The target is a cyclin from Mortierellaceae.

Target sequence: MERRHELVLSATQLSSSVILLSLKYIQKLLKNNPKIHGQQGSEFRLFTVSLMLANKFLDDNTFTNKTWSEVTGINVKEINVMEMEFLNQVQFSLFVSEAEYLDWLHSLENWLKQQSQTQGPVQ

Starting nanobody, numbered sequentially along the chain: QVQLAESGGGLVQAGGSLRLSCAASGRTSSIYAMGWFRQAPGKERDFVAGITLSTGTTYYADSVKGRFTITRDNYKNTLYLQMDSLKPEDTAVYYCKGLLPGGRDDIGAAVWGQGTLVTVSS

Computed backbone of the complex, before any changes:
Amino acid sequence: MERRHELVLSATQLSSSVILLSLKYIQKLLKNNPKIHGQQGSEFRLFTVSLMLANKFLDDNTFTNKTWSEVTGINVKEINVMEMEFLNQVQFSLFVSEAEYLDWLHSLENWLKQQSQTQGPVQ
Amino acid sequence: QVQLAESGGGLVQAGGSLRLSCAASGRTSSIYAMGWFRQAPGKERDFVAGITLSTGTTYYADSVKGRFTITRDNYKNTLYLQMDSLKPEDTAVYYCKGLLPGGRDDIGAAVWGQGTLVTVSS
């Protein structure tokens, strides 16, 4: 699980800003759909789509859905469906204000401090 | 820089059909995805149907699956919503929304049309 995420990040060379925005997109998704949890394989699919959207919305130079398919090993037709499902689940609301982004950063900092102190049993 | 204009709303009897149009103008090549939303009196805007412009992938709310069809004419930069088997609960102001990629101060900009009223009488 963790190794697949590292391989994608290494292959795409995405900035920290893109990665952090992708995590905020996952948070938006879960707020709108609180019953989406823990299904096998869903974490990597959500990781992939959130990164893809963050890349497309933050960067000038973006990867195609075919490239995301090649990097992740997920079939391109499945990538396309996942993309639209994600957009629907957040009701096309991908706007993140500066204040909202800063609040998110503070939440992540607290989470990271807890993980380093407790040797987090959750990866 | 992108403007959306809806048309095609009106009064129709239950079981009837309407086709809504959303004409996009301006820097339309920057639009990533488009969708239809609706707002019934006293309710929040709800998602109806959406399409990604690069892939043509469509998605529908459960309440309209099998009755509504979203399509796009690439040459006219126009999004369509074919609404068949209309019900009184479909009565709402229908809005077109475009999602634009970032590259500005704020991330994930969206643009809305002004809306078109659909009234379905029994």

Every structure and every verdict on binding here is a prediction from a modeled interface, not a measurement.

The first design, T57→N + I107→V, comes out behind the starting nanobody in the prediction, so the start remains the incumbent. In CDR2, T57 rests against target N80, while I107 in CDR3 sits among target L21, F57 and L58 and makes a backbone hydrogen bond with V96. The variant cannot be placed reliably. A shorter valine may underfill that hydrophobic patch, though either mutation could be responsible.

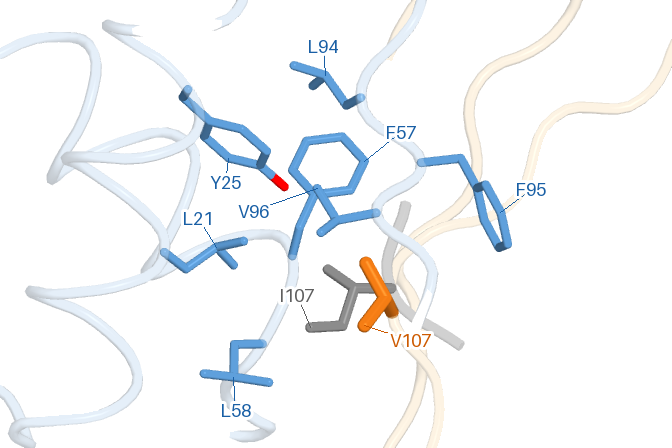
I107→V is overlaid on the earlier pose near target L21, F57, L58 and V96, with the old side chain gray, the new one orange and target residues blue. Dashes in these pictures mark polar contacts in a single prediction; the text counts only contacts that most of the models share.

Y32→L is predicted to be deleterious. This CDR1 tyrosine lies against target L53, K56, F57, E83 and L87, and hydrogen-bonds to E83. Leucine keeps the hydrophobic character but lacks both the ring and the hydroxyl, which may be why no dependable pose emerges.

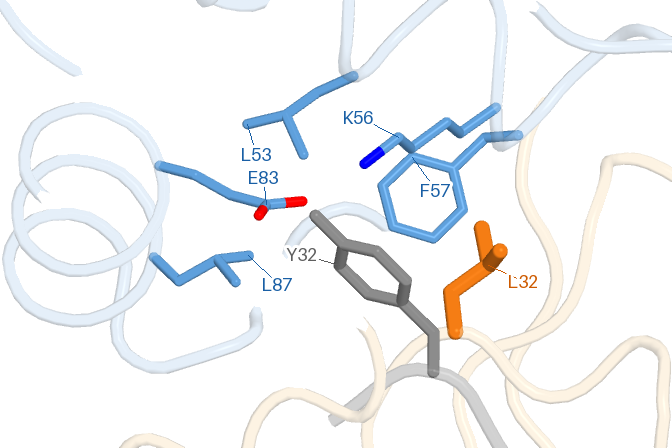
Y32→L is shown with target L53, K56, F57, E83 and L87.

With A109→L, the design comes out ahead in the prediction. The CDR3 alanine has no consistent contact with the target, whereas leucine reaches target F95. Covering part of that aromatic ring plausibly accounts for the gain, and L109 is carried forward.

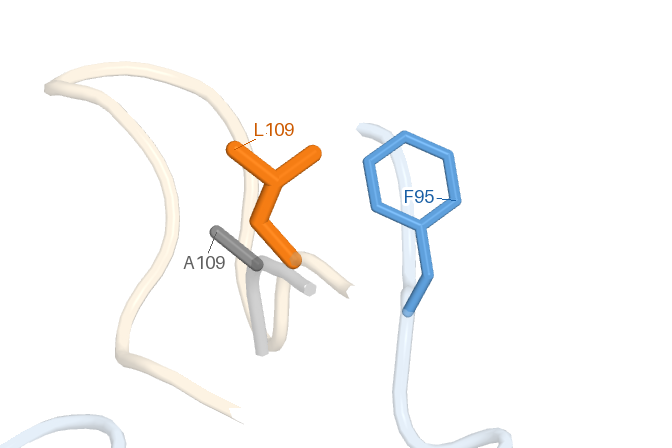
A109→L is shown beside target F95.

The prediction puts T52→I behind the incumbent. T52 in CDR2 touches target E83 and M84, and the isoleucine variant has no trustworthy pose. A larger, wholly nonpolar side chain may fit poorly beside the glutamate.

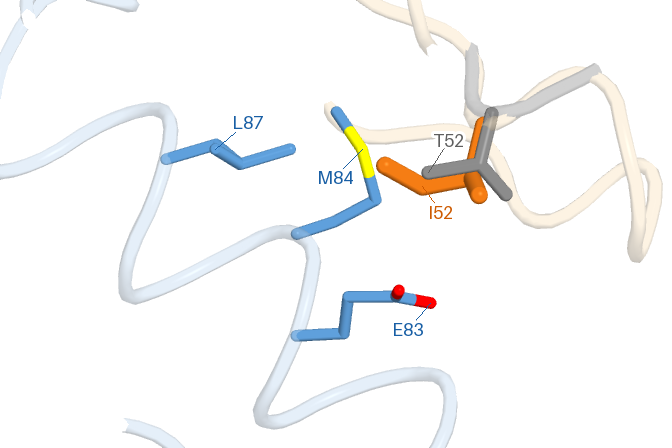
T52→I is overlaid on the earlier pose near target E83, M84 and L87.

T55→S + D106→M is predicted to be deleterious. T55 in CDR2 meets target N80, and D106 in CDR3 lies against target F95 while hydrogen-bonding to the backbone of E98. Serine gives up a methyl group, and methionine is a poor substitute for a carboxylate as a hydrogen-bond acceptor. The variant's placement is uncertain, and the two effects cannot be separated.

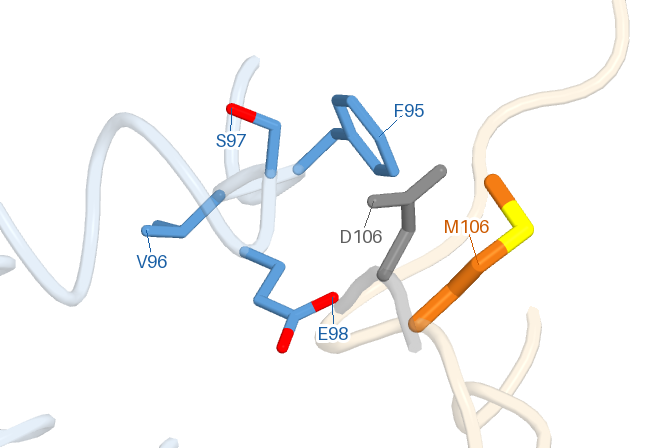
D106→M is shown with target F95, V96, S97 and E98.

Y32→K + Y59→F falls far behind in the prediction, with no reliable model of the complex. Lysine removes the ring at binder position 32 and could bring a positive charge near target K56. Y59 in CDR2 spans target M84, E85 and N88, and phenylalanine drops its hydroxyl. The earlier leucine result makes position 32 a suspect without clearing position 59.

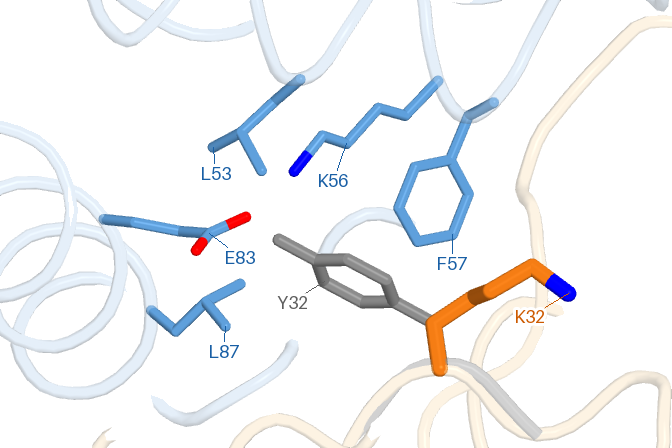
Y32→K is overlaid on the earlier pose among target L53, K56, F57, E83 and L87.

D105→G + G108→A, both in CDR3, is predicted to be beneficial. D105 makes a backbone hydrogen bond with target E98 but also holds a negative charge close to that glutamate. Glycine gives up both and only grazes target V96, S97 and E98. A108 keeps the backbone hydrogen bond to target F95 and adds contact with F57 and L94, while binder Y32 loses touch with target L87. Less repulsion and better hydrophobic filling could each contribute, and both mutations join the incumbent.

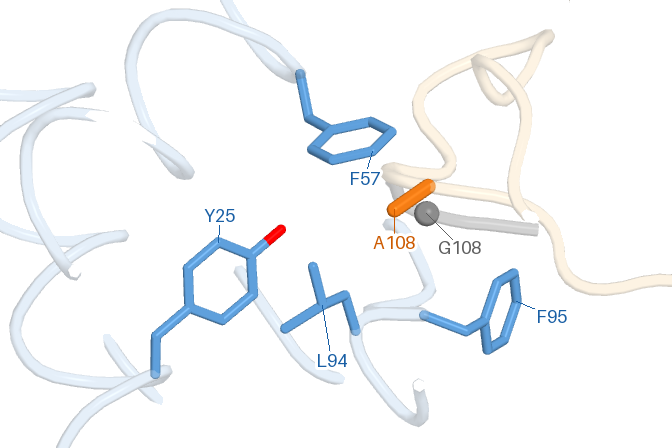
G108→A is shown with target Y25, F57, L94 and F95.

For Y32→P, the predicted effect is strongly deleterious. The incumbent's tyrosine contacts target L53, K56 and F57 and hydrogen-bonds to E83. Proline offers neither its reach nor its hydroxyl and may also distort CDR1. No convincing pose is found.

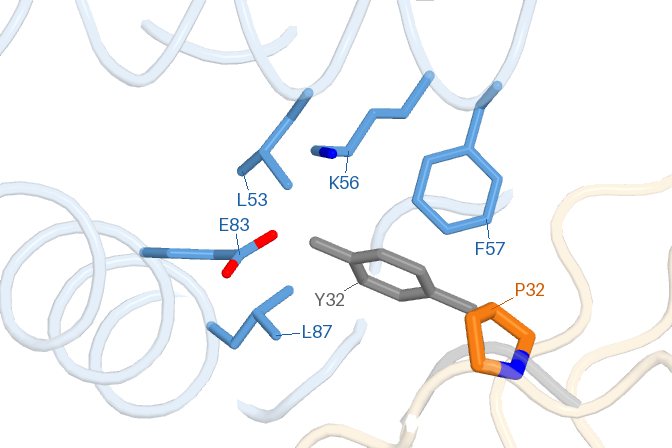
Y32→P is overlaid on the earlier pose among target L53, K56, F57, E83 and L87.

T57→V + L99→W comes out far behind in the prediction. Binder T57 touches target N80 and M84, and valine keeps its shape but removes the hydroxyl. L99 in CDR3 sits against target F92, where tryptophan may be too bulky. With the variant's position unresolved, neither explanation can be confirmed.

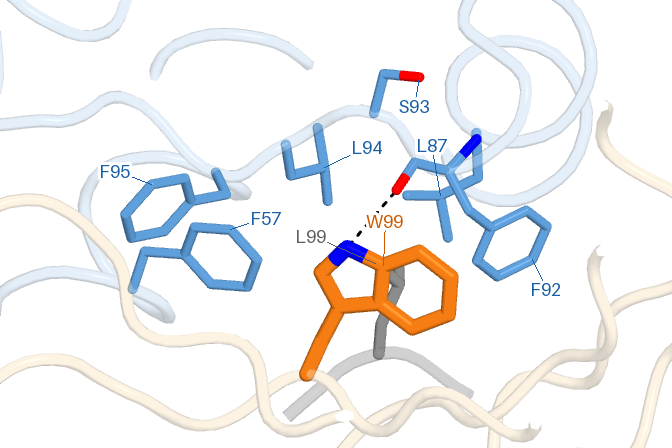
L99→W is shown near target F57, L87, F92, L94 and F95.

Y32→S + D106→L is predicted to be strongly deleterious, and the model settles on no clear binding mode. Serine has a hydroxyl but is probably too short to replace the tyrosine's bond to target E83. Leucine cannot accept the hydrogen bond from the target's E98 backbone, as D106 does while resting on F95 and S97. Either loss could matter.

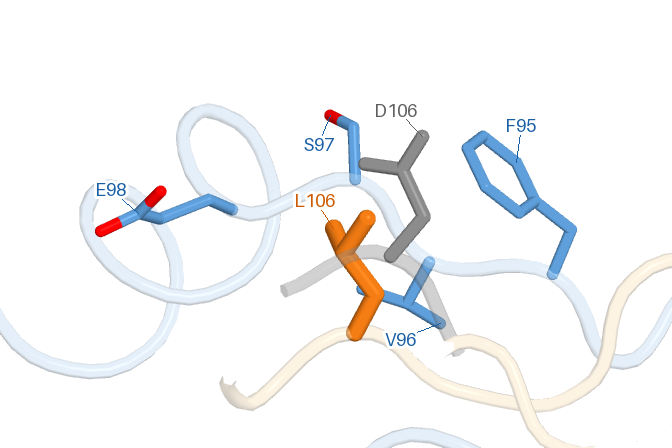
D106→L is shown with target F95, V96, S97 and E98.

The pair A33→S + L100→M lands far behind in the prediction. A33 in CDR1 sits against target F92, and L100 in CDR3 only brushes target F57. A hydroxyl may be unwelcome beside the F92 ring, but the variant has no secure pose, and these modest contacts do not readily explain so large a drop.

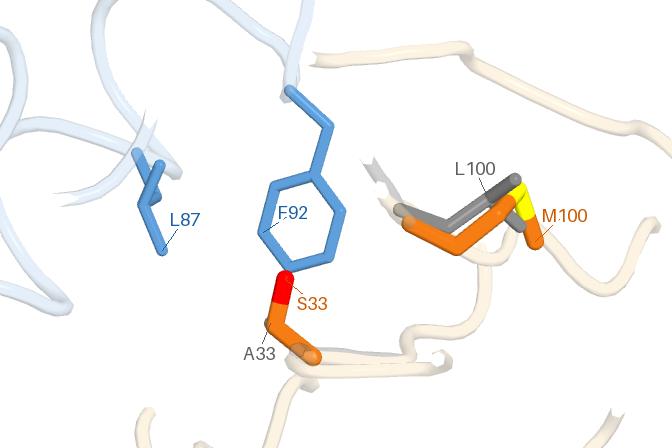
A33→S + L100→M is overlaid on the earlier pose near target L87 and F92.

G35→S is predicted to be deleterious. The CDR1 glycine hardly reaches target F92, whereas serine presses against it, and binder Y32 regains target L87. However, binder F47, T52 and T57 lose their contacts with target N88, E83 and N80, respectively. The added side chain may nudge the nanobody away from that helix, costing more than it gains.

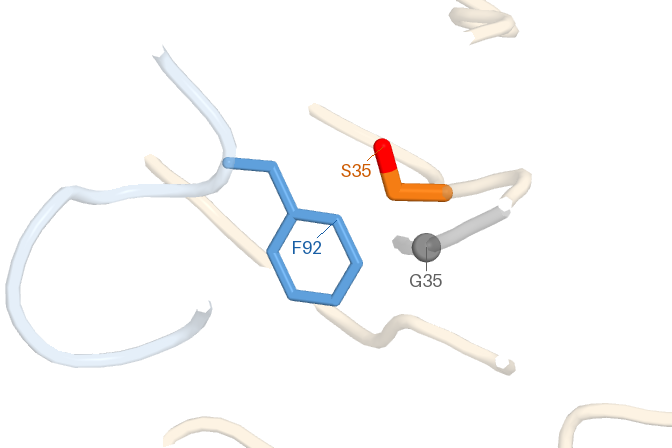
G35→S is shown beside target F92.

A110→D comes out ahead in the prediction and is carried forward. This CDR3 alanine makes no lasting contact, while aspartate meets target S93 and hydrogen-bonds to it. Binder Y32 also gains a hydrogen bond to target K56, although it loses L53. Binder F47 loses a backbone hydrogen bond to target Q91, and binder T52 slips off target E83. The new polar pairings appear to outweigh these losses.

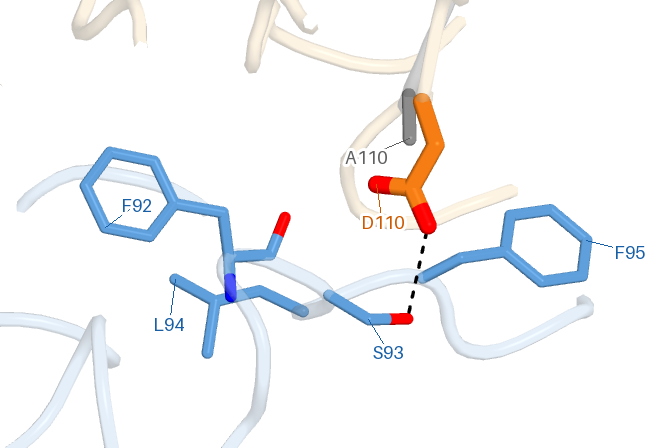
A110→D is shown with target F92, S93, L94 and F95.

The prediction places T52→N + I107→P behind the incumbent. N52 keeps the contact with target M84 and adds a hydrogen bond to E83. P107, however, touches only target F95, giving up the isoleucine's contacts with L21, F57, L58 and Y101. Lacking an amide hydrogen, it also loses the backbone bond to target V96. Binder R45 and L99 gain contacts, but K97 and D106 lose hydrogen bonds to the target backbone at F92 and E98. Proline is the likelier culprit, though it is not tested alone.

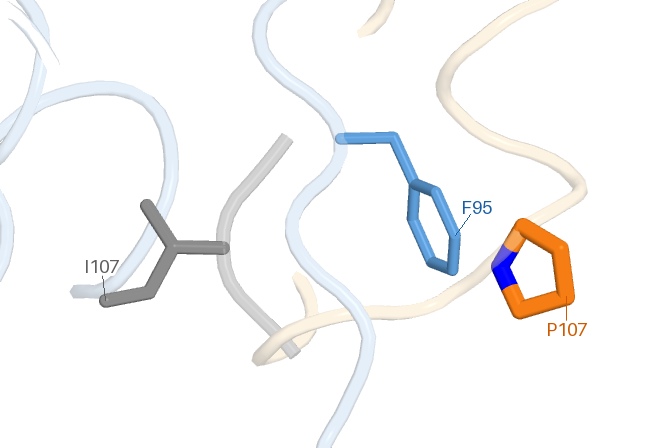
I107→P is shown near target F95, with the old binder superimposed on the new pose.

G105→S is predicted to be deleterious. Glycine only skims target S97 and E98, whereas serine contacts E98 and hydrogen-bonds to it. The contacts do not explain the result; perhaps this part of CDR3 benefits from glycine's backbone freedom.

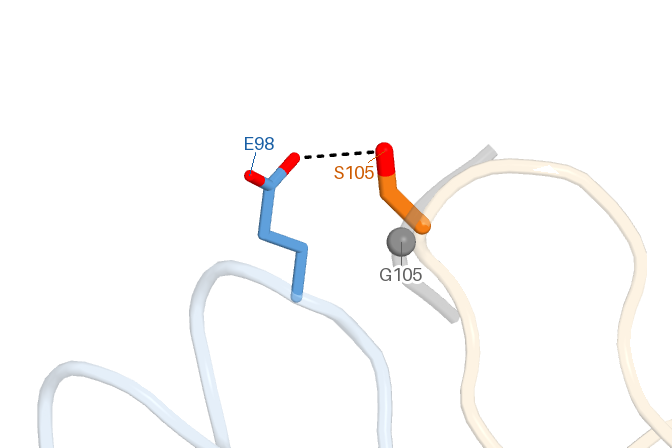
G105→S is shown beside target E98.

T52→S + R104→G is predicted to be beneficial, and both mutations are kept. S52 trades the threonine's contact with target M84 for a light touch on E83 and M84. In CDR3, G104 only grazes target E98, as the arginine does. Elsewhere, binder T57 gains target V81 and binder L99 gains target L87. Smaller side chains may let these neighbors settle closer, but neither mutation can be credited alone.

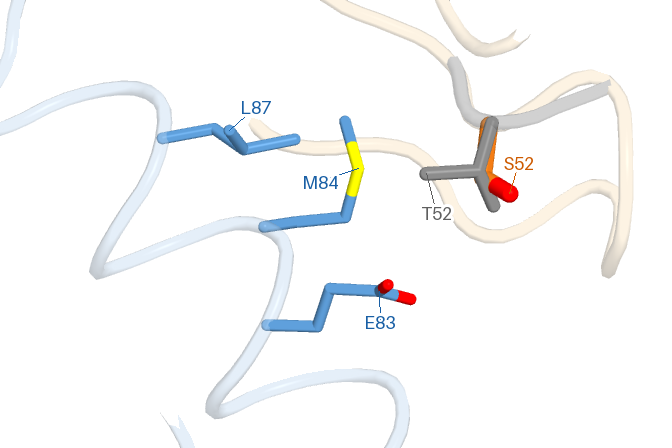
T52→S is shown with target E83, M84 and L87.

This design is the best overall, combining T52→S + R104→G + D105→G + G108→A + A109→L + A110→D. It comes out far ahead of the start in the prediction, with a confidently modeled interface.

Final sequence: QVQLAESGGGLVQAGGSLRLSCAASGRTSSIYAMGWFRQAPGKERDFVAGISLSTGTTYYADSVKGRFTITRDNYKNTLYLQMDSLKPEDTAVYYCKGLLPGGGGDIALDVWGQGTLVTVSS

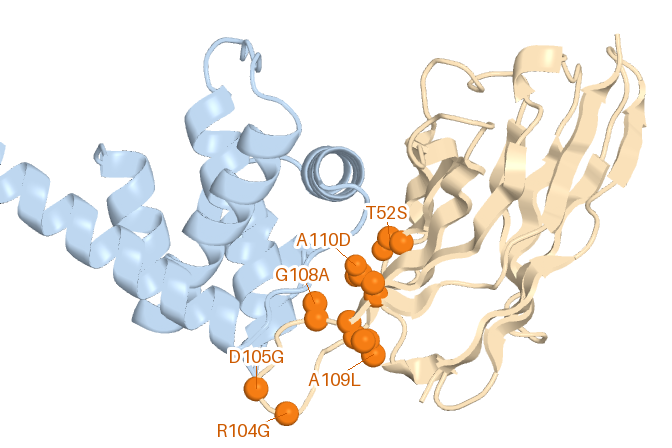
The whole final complex shows the target in pale blue and the binder in pale orange, with side chains that differ from the start as orange spheres.

The predictions favor a binder that covers the target's hydrophobic patch around F57 and follows its loop from Q91 to S97. In CDR3, that means isoleucine at 107 against target L21, F57, L58 and Y101, with leucine at 99 and a small alanine at 108 against F57 and L94. Leucine is also favored at 109, although its contact with target F95 is not a steady feature of the final model. Binder A33, F37 and F47 surround target F92, and T55, T57 and Y59 line the target helix from N80 to N88.

The favored polar anchors are binder Y32 bonded to target E83, K97 to the target backbone at Q91 and F92, D106 to the backbone of target E98, and D110 to target S93. Small residues fare best in the predictions at binder positions 35, 52, 104 and 105, though some of that evidence comes from paired mutations. The predictions argue most clearly against replacing Y32, and also against isoleucine at 52 and serine at 35 or 105. More tentatively, they disfavor valine or proline at 107, nonpolar residues at 106, tryptophan at 99 and a negative charge at 105 beside target E98.